User: The target is bacterial orotidine 5'-phosphate decarboxylase.

Target sequence: MSALNNLQTAQQKNRSMICLGLDLDAKKMPSEYAGSIKGMFDFAHRIIDATSDLVCAYKPNLAFYEALGAEGLSLLRLIRDRIPEEVAVIMDGKRGDIGNTAQYYAESLFEKLRADWVTLSPYMGFDSLRPFLEYKEKGAFILCLTSNAGAKDFQLLDVGGKPLYTVVAERVAGWNKDQNCGLVVGATHPGQLRDIRTLAGDMPLLIPGVGAQGGSLEEAATLGTDNFQKTAVINVSRSVLYASNDKDFAQRARQELEKLNSTVTSLRAGRPQPQTQAQTTQPVTAPELPAAEQPPSPLGA

Starting binder sequence: DEQEEDNRTSILLAEAALAVLARMFRDGDDDRADQNFMFRLVEKALADLRAAGDRDRYDAIKAGYDAARAQ

A model of the two together, with the target as the first chain:
């Protein structure tokens, strides 16, 4: 029904909070796939076939497709068709426009490209987001805090004694009337991630930058979910798609995802830490999983 | 072997293109340029299947193509 419920269902079914970025970079693909729409489709379908049971979502960044011209968007439609319906599709275009123009972007992404989620820039304010948020069974991840050096130019500016990114999180939480908003939060600073997790309430976090920008998988998984009580999606791309340059690239992508999921499963099981006693010592009355502990009441739905 | 992998990709691409076309027609999406692009992908797959002598897959894709063209 809702995009959030469908995302959570995919996470439960595939036992994964990992999103695989379908960032088809001609400079990194094996050369026999890079020179044509057929080749790029072949690469993508082999990746999807090998990985769709190990992810909760795929995230094509529109830049890689738009750079191919009109046929690039057609390629994206073809690739979308190969993604199983139960796996979420996040179309990452970071759109920011208003009025009728924003309405055309929403139509393009949600109806033509059949995204389940989009990424949006909040800079132009609520009326720039509203045309997307009116698709109540779809979702939008709003940019909150990014991992790049330029984040300090706006996102870290002081606004009444607190950073601008916290104002964004609070505003989006207040706009989330239909439970179809989430936040994009880079993985580089655990204190900021923890703060945003708190401000986000039940909103899902989309967390890019693990590994590639120095972010820790362990911190993203535990802080991004508030110790697995809330929803987060951890995005990986190059380390999985391009783990091998040989004919085994799809199987290597699968193996990388198995490693990532195994790490998250171990963290979720609540393995003992030196300063904390085994956390899953108190299975809750109705958890699945595998035994999540529950000193306080379960959070979320 | 490489020929059969290439033919398999052509079939999958044609099937995806036909599925996209079917959705476009159901939804009233009349983007003619994108429809024409999808038809060209199916036409190329049909040519590849004919050259390979794969009659069963050719006939299956051709039936879908003819149905889409009739829309």
């Amino acid at each position: 029904m809702s995009a959030l419920n469908n995302l959570q269902t995919a996470q439960q079914k595939n036992r994964s909070m990992i999103c695989l970025g379908l960032d088809l970079d001609a400079k990194k693909m094996p050369s026999e796939y890079a020179g044509s729409i057929k080749g790029m489709f072949d690469f993508a379908h082999r990746i999807i076939d090998a990985t769709s049971d190990l992810v909760c979502a795929y995230k094509p960044n529109l830049a890689f497709y738009e750079a191919l011209g009109a046929e690039g968007l057609s390629l994206l439609r073809l690739i979308r068709d190969r993604i199983p319906e139960e796996v979420a599709v996040i179309m990452d275009g970071k759109r920011g426009d208003i009025g009728n123009t924003a309405q055309y972007y929403a139509e393009s992404l949600f109806e033509k490209l059949r995204a389940d989620w989009v990424t949006l820039s909040p800079y132009m304010g609520f009326d720039s987001l509203r045309p997307f948020l009116e698709y109540k069974e779809k979702g939008a991840f709003i940019l909150c805090l990014t991992s790049n050096a330029g984040a300090k130019d706006f996102q870290l500016l002081d606004v009444g004694g607190k950073p601008l990114y916290t104002v964004v999180a609070e505003r989006v939480a207040g706009w989330n009337k239909d439970q179809n908003c989430g936040l994009v939060v880079g993985a580089t600073h655990p204190g900021q991630l923890r703060d945003i997790r708190t401000l986000a309430g039940d909103m899902p976090l989309l967390i890019p930058g693990v590994g590639a920008q120095g972010g820790s998988l362990e911190e993203a998984a535990t802080l991004g979910t508030d110790n697995f009580q809330k929803t987060a999606v951890i995005n990986v791309s190059r380390s999985v798609l391009y783990a091998s340059n040989d004919k085994d690239f799809a199987q290597r992508a699968r193996q990388e995802l198995e490693k990532l999921n195994s790490t998250v499963t171990s963290l979720r099981a609540g393995r003992p830490q030196p300063q904390t006693q085994a956390q899953t010592t108190q299975p809750v009355t109705a958890p699945e999983l595998p035994a999540a502990e529950q000193p306080p009441s379960p959070l979320g739905a | 072997d490489e020929q059969e992998e290439d033919n398999r990709t052509s079939i999958l691409l044609a099937e995806a293109a036909l599925a996209v076309l079917a959705r476009m027609f159901r939804d009233g999406d009349d983007d003619r340029a994108d429809q024409n692009f999808m038809f060209r992908l199916v036409e190329k797959a049909l040519a590849d299947l004919r050259a390979a002598g794969d009659r069963d897959r050719y006939d299956a894709i051709k039936a879908g193509y003819d149905a889409a063209r009739a829309q």

Model: Structures and outcomes are computed, not measured: each binding change reflects how a prediction model rates that variant's interface.

User: The first step is L13->Y, in the binder's first helix, where the leucine rests against target K38, F41 and L78. What happens?

Model: Predicted binding is greatly reduced, so the starting design remains the baseline. The model cannot place this variant reliably, leaving its contacts unknown. A tyrosine may be too bulky and polar for this largely hydrophobic spot.

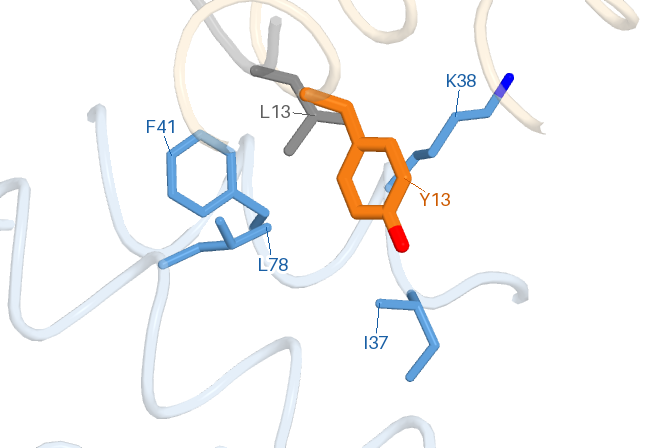
Binder L13->Y with target I37, K38, F41 and L78, showing the old side chain in gray, the new one in orange and target residues in blue. Dashes in these pictures mark polar contacts in a single prediction; some don't hold up in repeat predictions, and the text doesn't count them.

User: Next door, binder L12 lies against target H45. What does L12->F do?

Model: It scores below the baseline and is dropped. The binding arrangement is again uncertain, so contacts offer no explanation. Possibly a rigid ring fits less easily beside the histidine than leucine does.

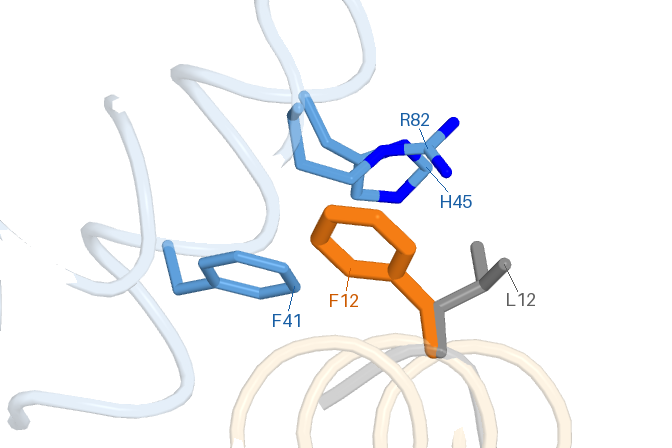
Binder L12->F, superimposed on the earlier design's pose, with target F41, H45 and R82.

User: Binder S10 hydrogen-bonds to target K38. How about S10->E?

Model: Predicted binding is essentially unchanged, and the serine stays. The glutamate only grazes target K38. Opposite charges could form a salt bridge, but none appears here, which may be why the added charge brings no benefit.

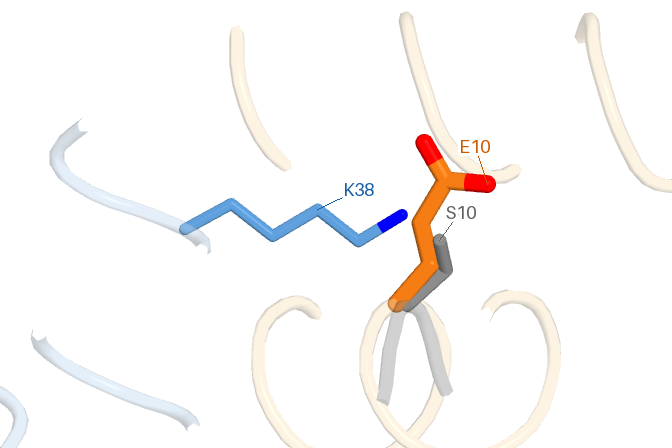
Binder S10->E with target K38.

User: In the binder's second helix, L41 sits against target L78. What comes of L41->Q?

Model: The modelled interface improves greatly, and L41->Q enters the baseline. The glutamine makes only glancing contact with target I37 and L78, but binder F37, a helical turn away, now reaches target L78. One reading is that removing the leucine lets the ring settle better. A hydrophobic contact is not always worth keeping if it hinders a neighbor.

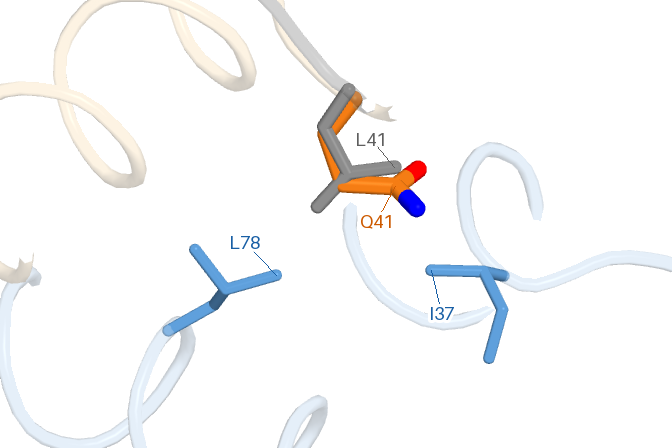
Binder L41->Q with target I37 and L78.

User: Binder F37 now touches target I37, E71, S74 and L78. What about F37->Y?

Model: Predicted affinity falls sharply, so phenylalanine is retained. The tyrosine keeps target E71 and S74 but loses the hydrophobic I37 and L78, and the salt bridge from binder D29 to target R77 disappears. A hydroxyl is costly to bury without a partner, so it probably shifts the ring away from the nonpolar surface.

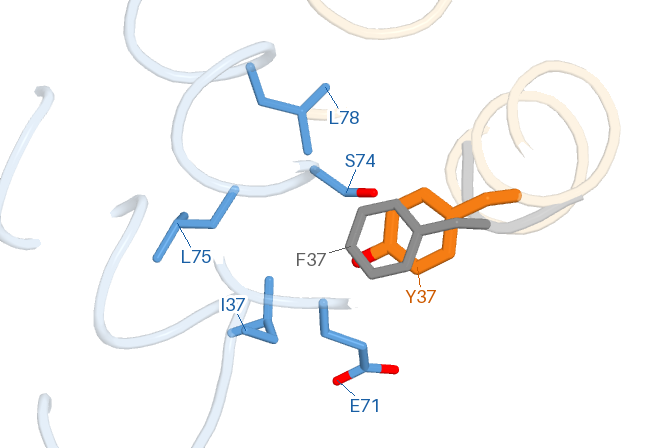
Binder F37->Y with target I37, E71, S74, L75 and L78.

User: The next step pairs E2->A with R8->P in the first helix. In the baseline, binder E2 forms a salt bridge with target K247, while binder R8 brushes target H45 and D49. How does the pair fare?

Model: It scores far below the baseline, and neither substitution is kept. Neither new residue holds a consistent target contact, and binder D6 loses its salt bridge to target K38. Proline lacks the backbone hydrogen that a helix needs for bonding, making it a likely culprit, but its effect cannot be separated from losing the glutamate.

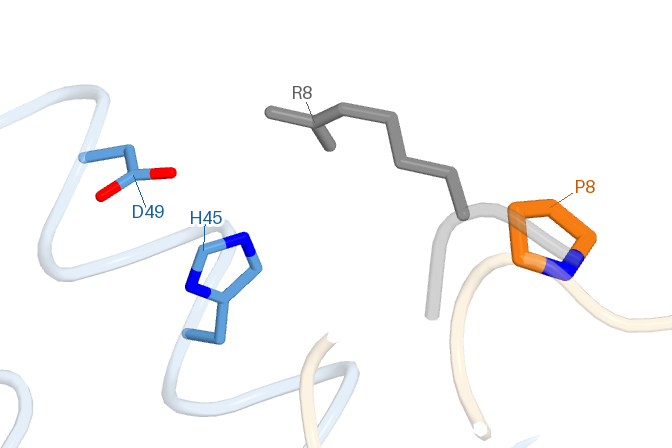
Binder R8->P with target H45 and D49.

User: What if binder D6, with its salt bridge to target K38, is changed by D6->S?

Model: Computed binding holds about level, and the baseline keeps D6. Serine hydrogen-bonds to the same lysine, suggesting that a neutral polar partner serves about as well as a charged one here.

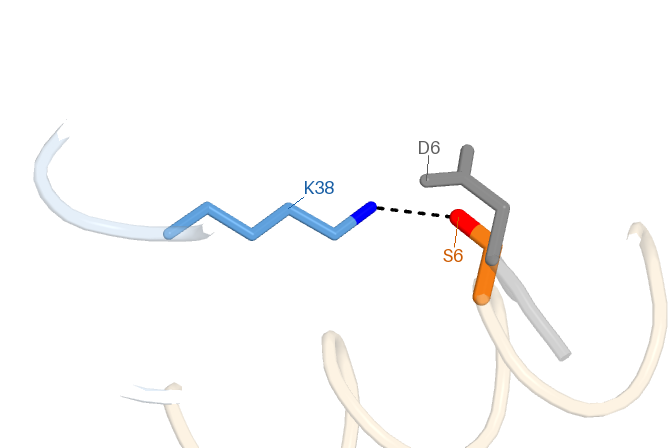
Binder D6->S with target K38.

User: Binder A16, in the first helix, nestles against target F41 and L78. What is the result of A16->W?

Model: The modelled interface deteriorates badly, and the substitution is discarded. Tryptophan touches target F41, L78, D81 and R82, and binder V20 gains contact with target D81. The wider contact does not account for the decline, though such a large ring may crowd a place where the helix lies close to the target.

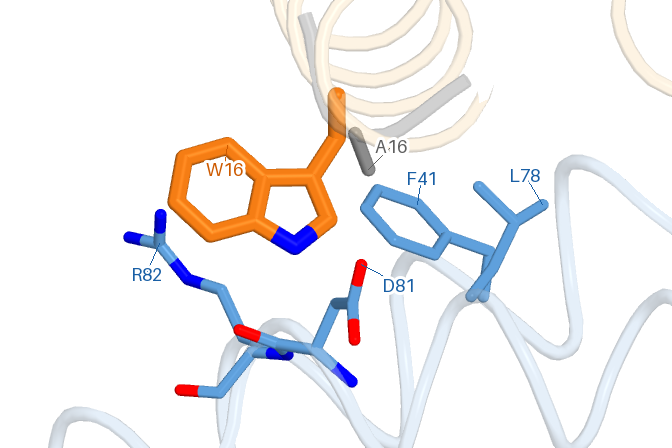
Binder A16->W with target F41, L78, D81 and R82.

User: Back to binder F37 and its contacts with target I37, E71, S74 and L78. What does F37->N give?

Model: Computed binding goes down steeply, so F37 stays. Asparagine scarcely reaches target S74. Binder M24 and D29 lose their interactions with target R77, and binder D34 loses its hydrogen bond to target S74. New salt bridges, from binder D34 to target K112 and binder K44 to target E71, evidently fail to compensate. Together with the tyrosine result, this suggests that the position needs a side chain both large and nonpolar.

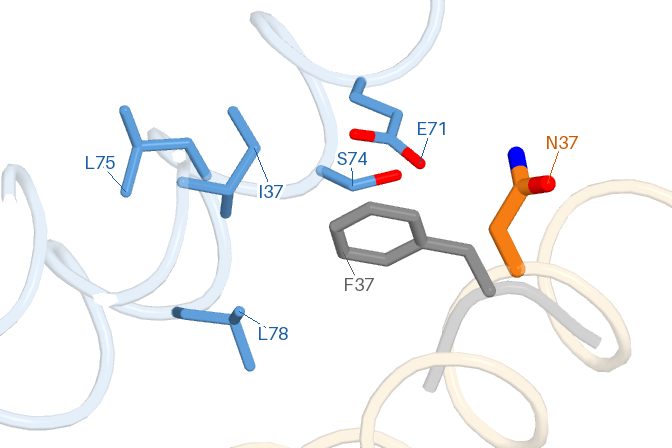
Binder F37->N with target I37, E71, S74, L75 and L78.

User: Its neighbor, binder M38, leans on target S74 and L78. How does M38->L compare?

Model: Predicted binding is reduced, and methionine remains. Leucine keeps contact with target L78 but not S74, and binder F37 slips off target L78. The flexible, unbranched methionine probably fits this space in a way that branched leucine cannot.

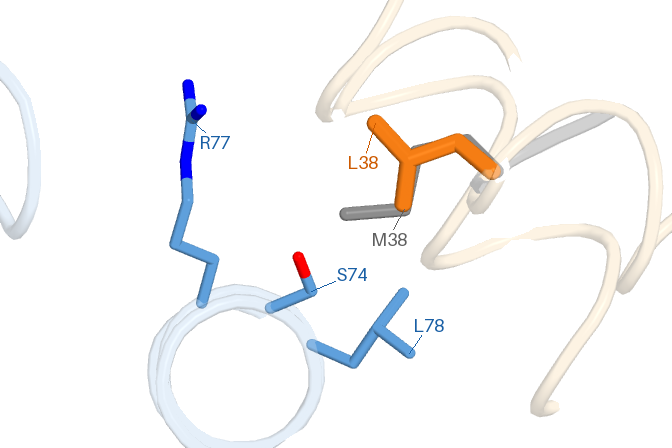
Binder M38->L with target S74, R77 and L78.

User: Now take L13->A with A17->L. Binder L13 contacts target K38, F41 and L78, while binder A17, one turn along, just skims target L78. What follows?

Model: There is a large fall in predicted affinity, and the baseline stands. No dependable arrangement of the complex emerges. Removing bulk at binder position 13 could leave a gap, and adding it at 17 could cause crowding, but this step cannot tell those apart.

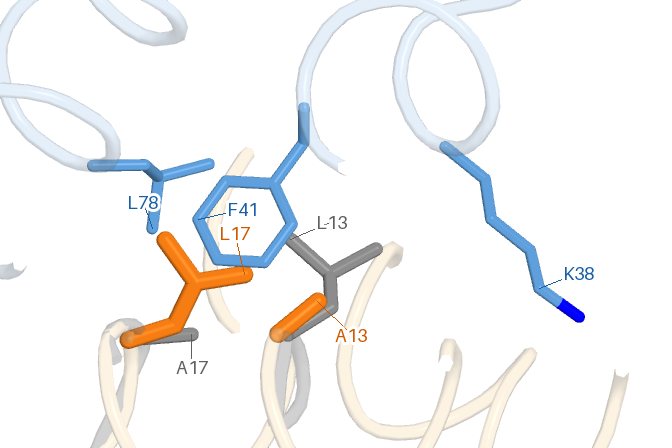
Binder L13->A and A17->L, superimposed on the earlier design's pose, with target K38, F41 and L78.

User: And A17->I alone, starting from that same faint contact with target L78?

Model: This variant scores far below the baseline and is set aside. Isoleucine presses on target L78, while binder L13 and F37 both lose their hold on it. Binder V20 and D34 gain packing against target D81 and S74, respectively. The larger side chain seems to win its contact by displacing more useful ones.

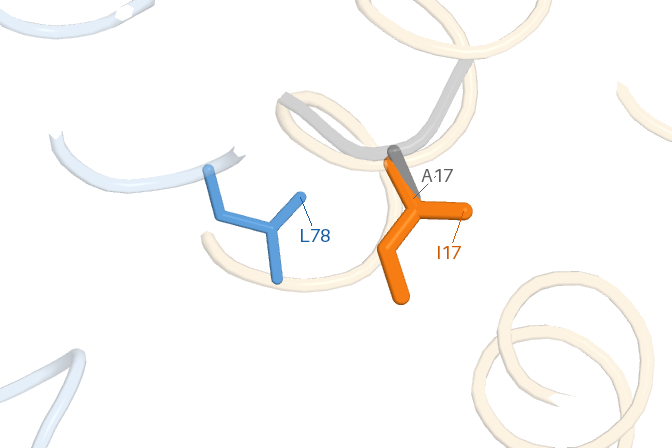
Binder A17->I with target L78.

User: Binder D34, in the second helix, hydrogen-bonds to target S74 and forms a salt bridge with target R77. What happens with D34->V?

Model: Predicted binding is improved, and D34->V joins L41->Q in the baseline. Valine gives up both polar interactions and rests against target R77, which binder M24 no longer contacts. Arginine has a hydrocarbon stem as well as a charged tip, and valine may cover it without the cost of stripping water from an aspartate.

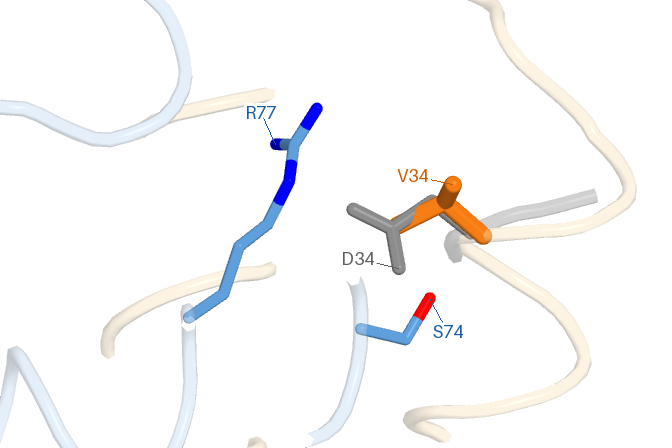
Binder D34->V with target S74 and R77.

User: In this baseline, binder A16 touches target F41, L78 and D81. What does A16->T change?

Model: Predicted affinity stays about the same, so the baseline does too. Threonine keeps those contacts and adds target R82, while binder V20 moves from target R77 to D81. Binder R8 loses a salt bridge to target D49, and binder T9 loses a hydrogen bond to target H45. The gains and losses may cancel. The site apparently accepts a modest increase in size, well short of tryptophan.

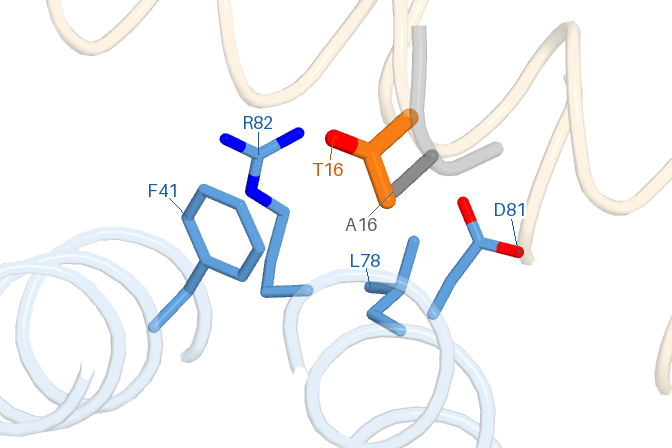
Binder A16->T with target F41, L78, D81 and R82.

User: Suppose A16->T comes with A19->R. Binder A16 contacts target F41, L78 and D81, and binder A19, on the same helix, hardly reaches target D81. How does that turn out?

Model: Computed binding goes up, and both substitutions are carried forward. Binder T16 again touches target F41, L78, D81 and R82, and the same polar links from binder R8 and T9 are lost. Binder R19 forms a salt bridge with target D81, despite lying near the positive target R82. Since A16->T alone is neutral, the arginine probably supplies the gain through that bridge, although whether it needs the threonine is untested.

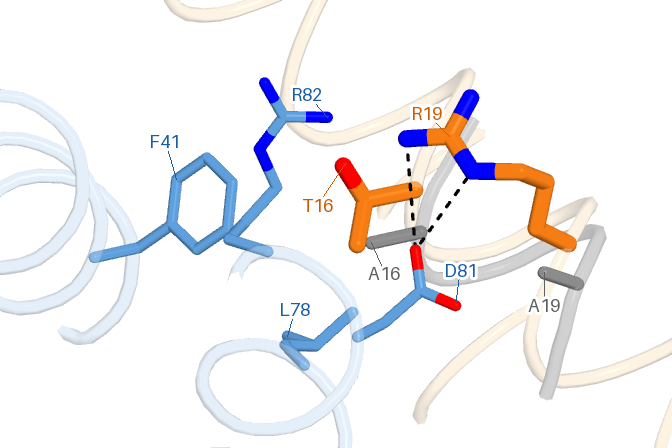
Binder A16->T and A19->R with target F41, L78, D81 and R82.

User: Which design is best overall?

Model: The one combining A16->T, A19->R, D34->V and L41->Q. It scores far above the start in predicted binding, and its interface is modelled with confidence.

Final binder sequence: DEQEEDNRTSILLAETALRVLARMFRDGDDDRAVQNFMFRQVEKALADLRAAGDRDRYDAIKAGYDAARAQ

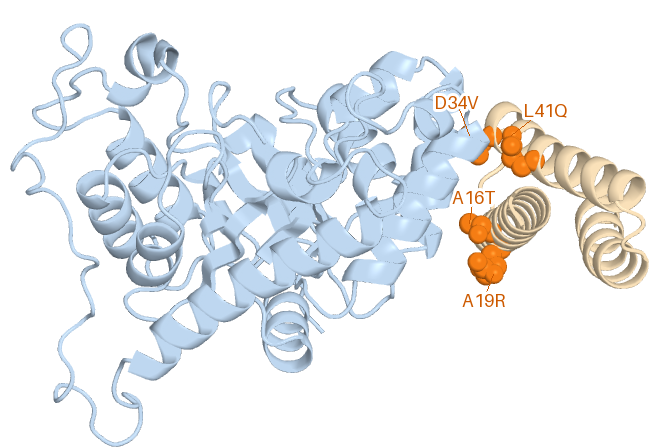
The whole final complex, with the target in pale blue, the binder in pale orange and side chains that differ from the start as orange spheres.

User: What does this target want from a binder?

Model: The predictions favor a closely fitted nonpolar core over target I37, F41 and L78, supplied by binder L13, F37 and M38. Shape seems to matter, since even tyrosine at binder position 37 or leucine at 38 lowers computed binding. Nearby on the binder, they favor leucine over phenylalanine at 12, a small residue such as alanine or threonine at 16, alanine at 17, and glutamine over leucine at 41.

Around that core, the predictions favor binder V34 against target R77 and binder R19 paired with target D81. The final model also has salt bridges from binder D29 to target R77 and K112, binder R40 to target E71, and binder D48 to target K38, though no step substitutes those residues. Binder positions 6 and 10, facing target K38, tolerate the polar alternatives tried.

The binder changes to avoid, by these predictions, are tyrosine at 13, polar groups at 37, bulky side chains at 16 or 17, and probably proline within the first helix. An added contact appears to be worth little if it pulls binder L13 or F37 away from target L78.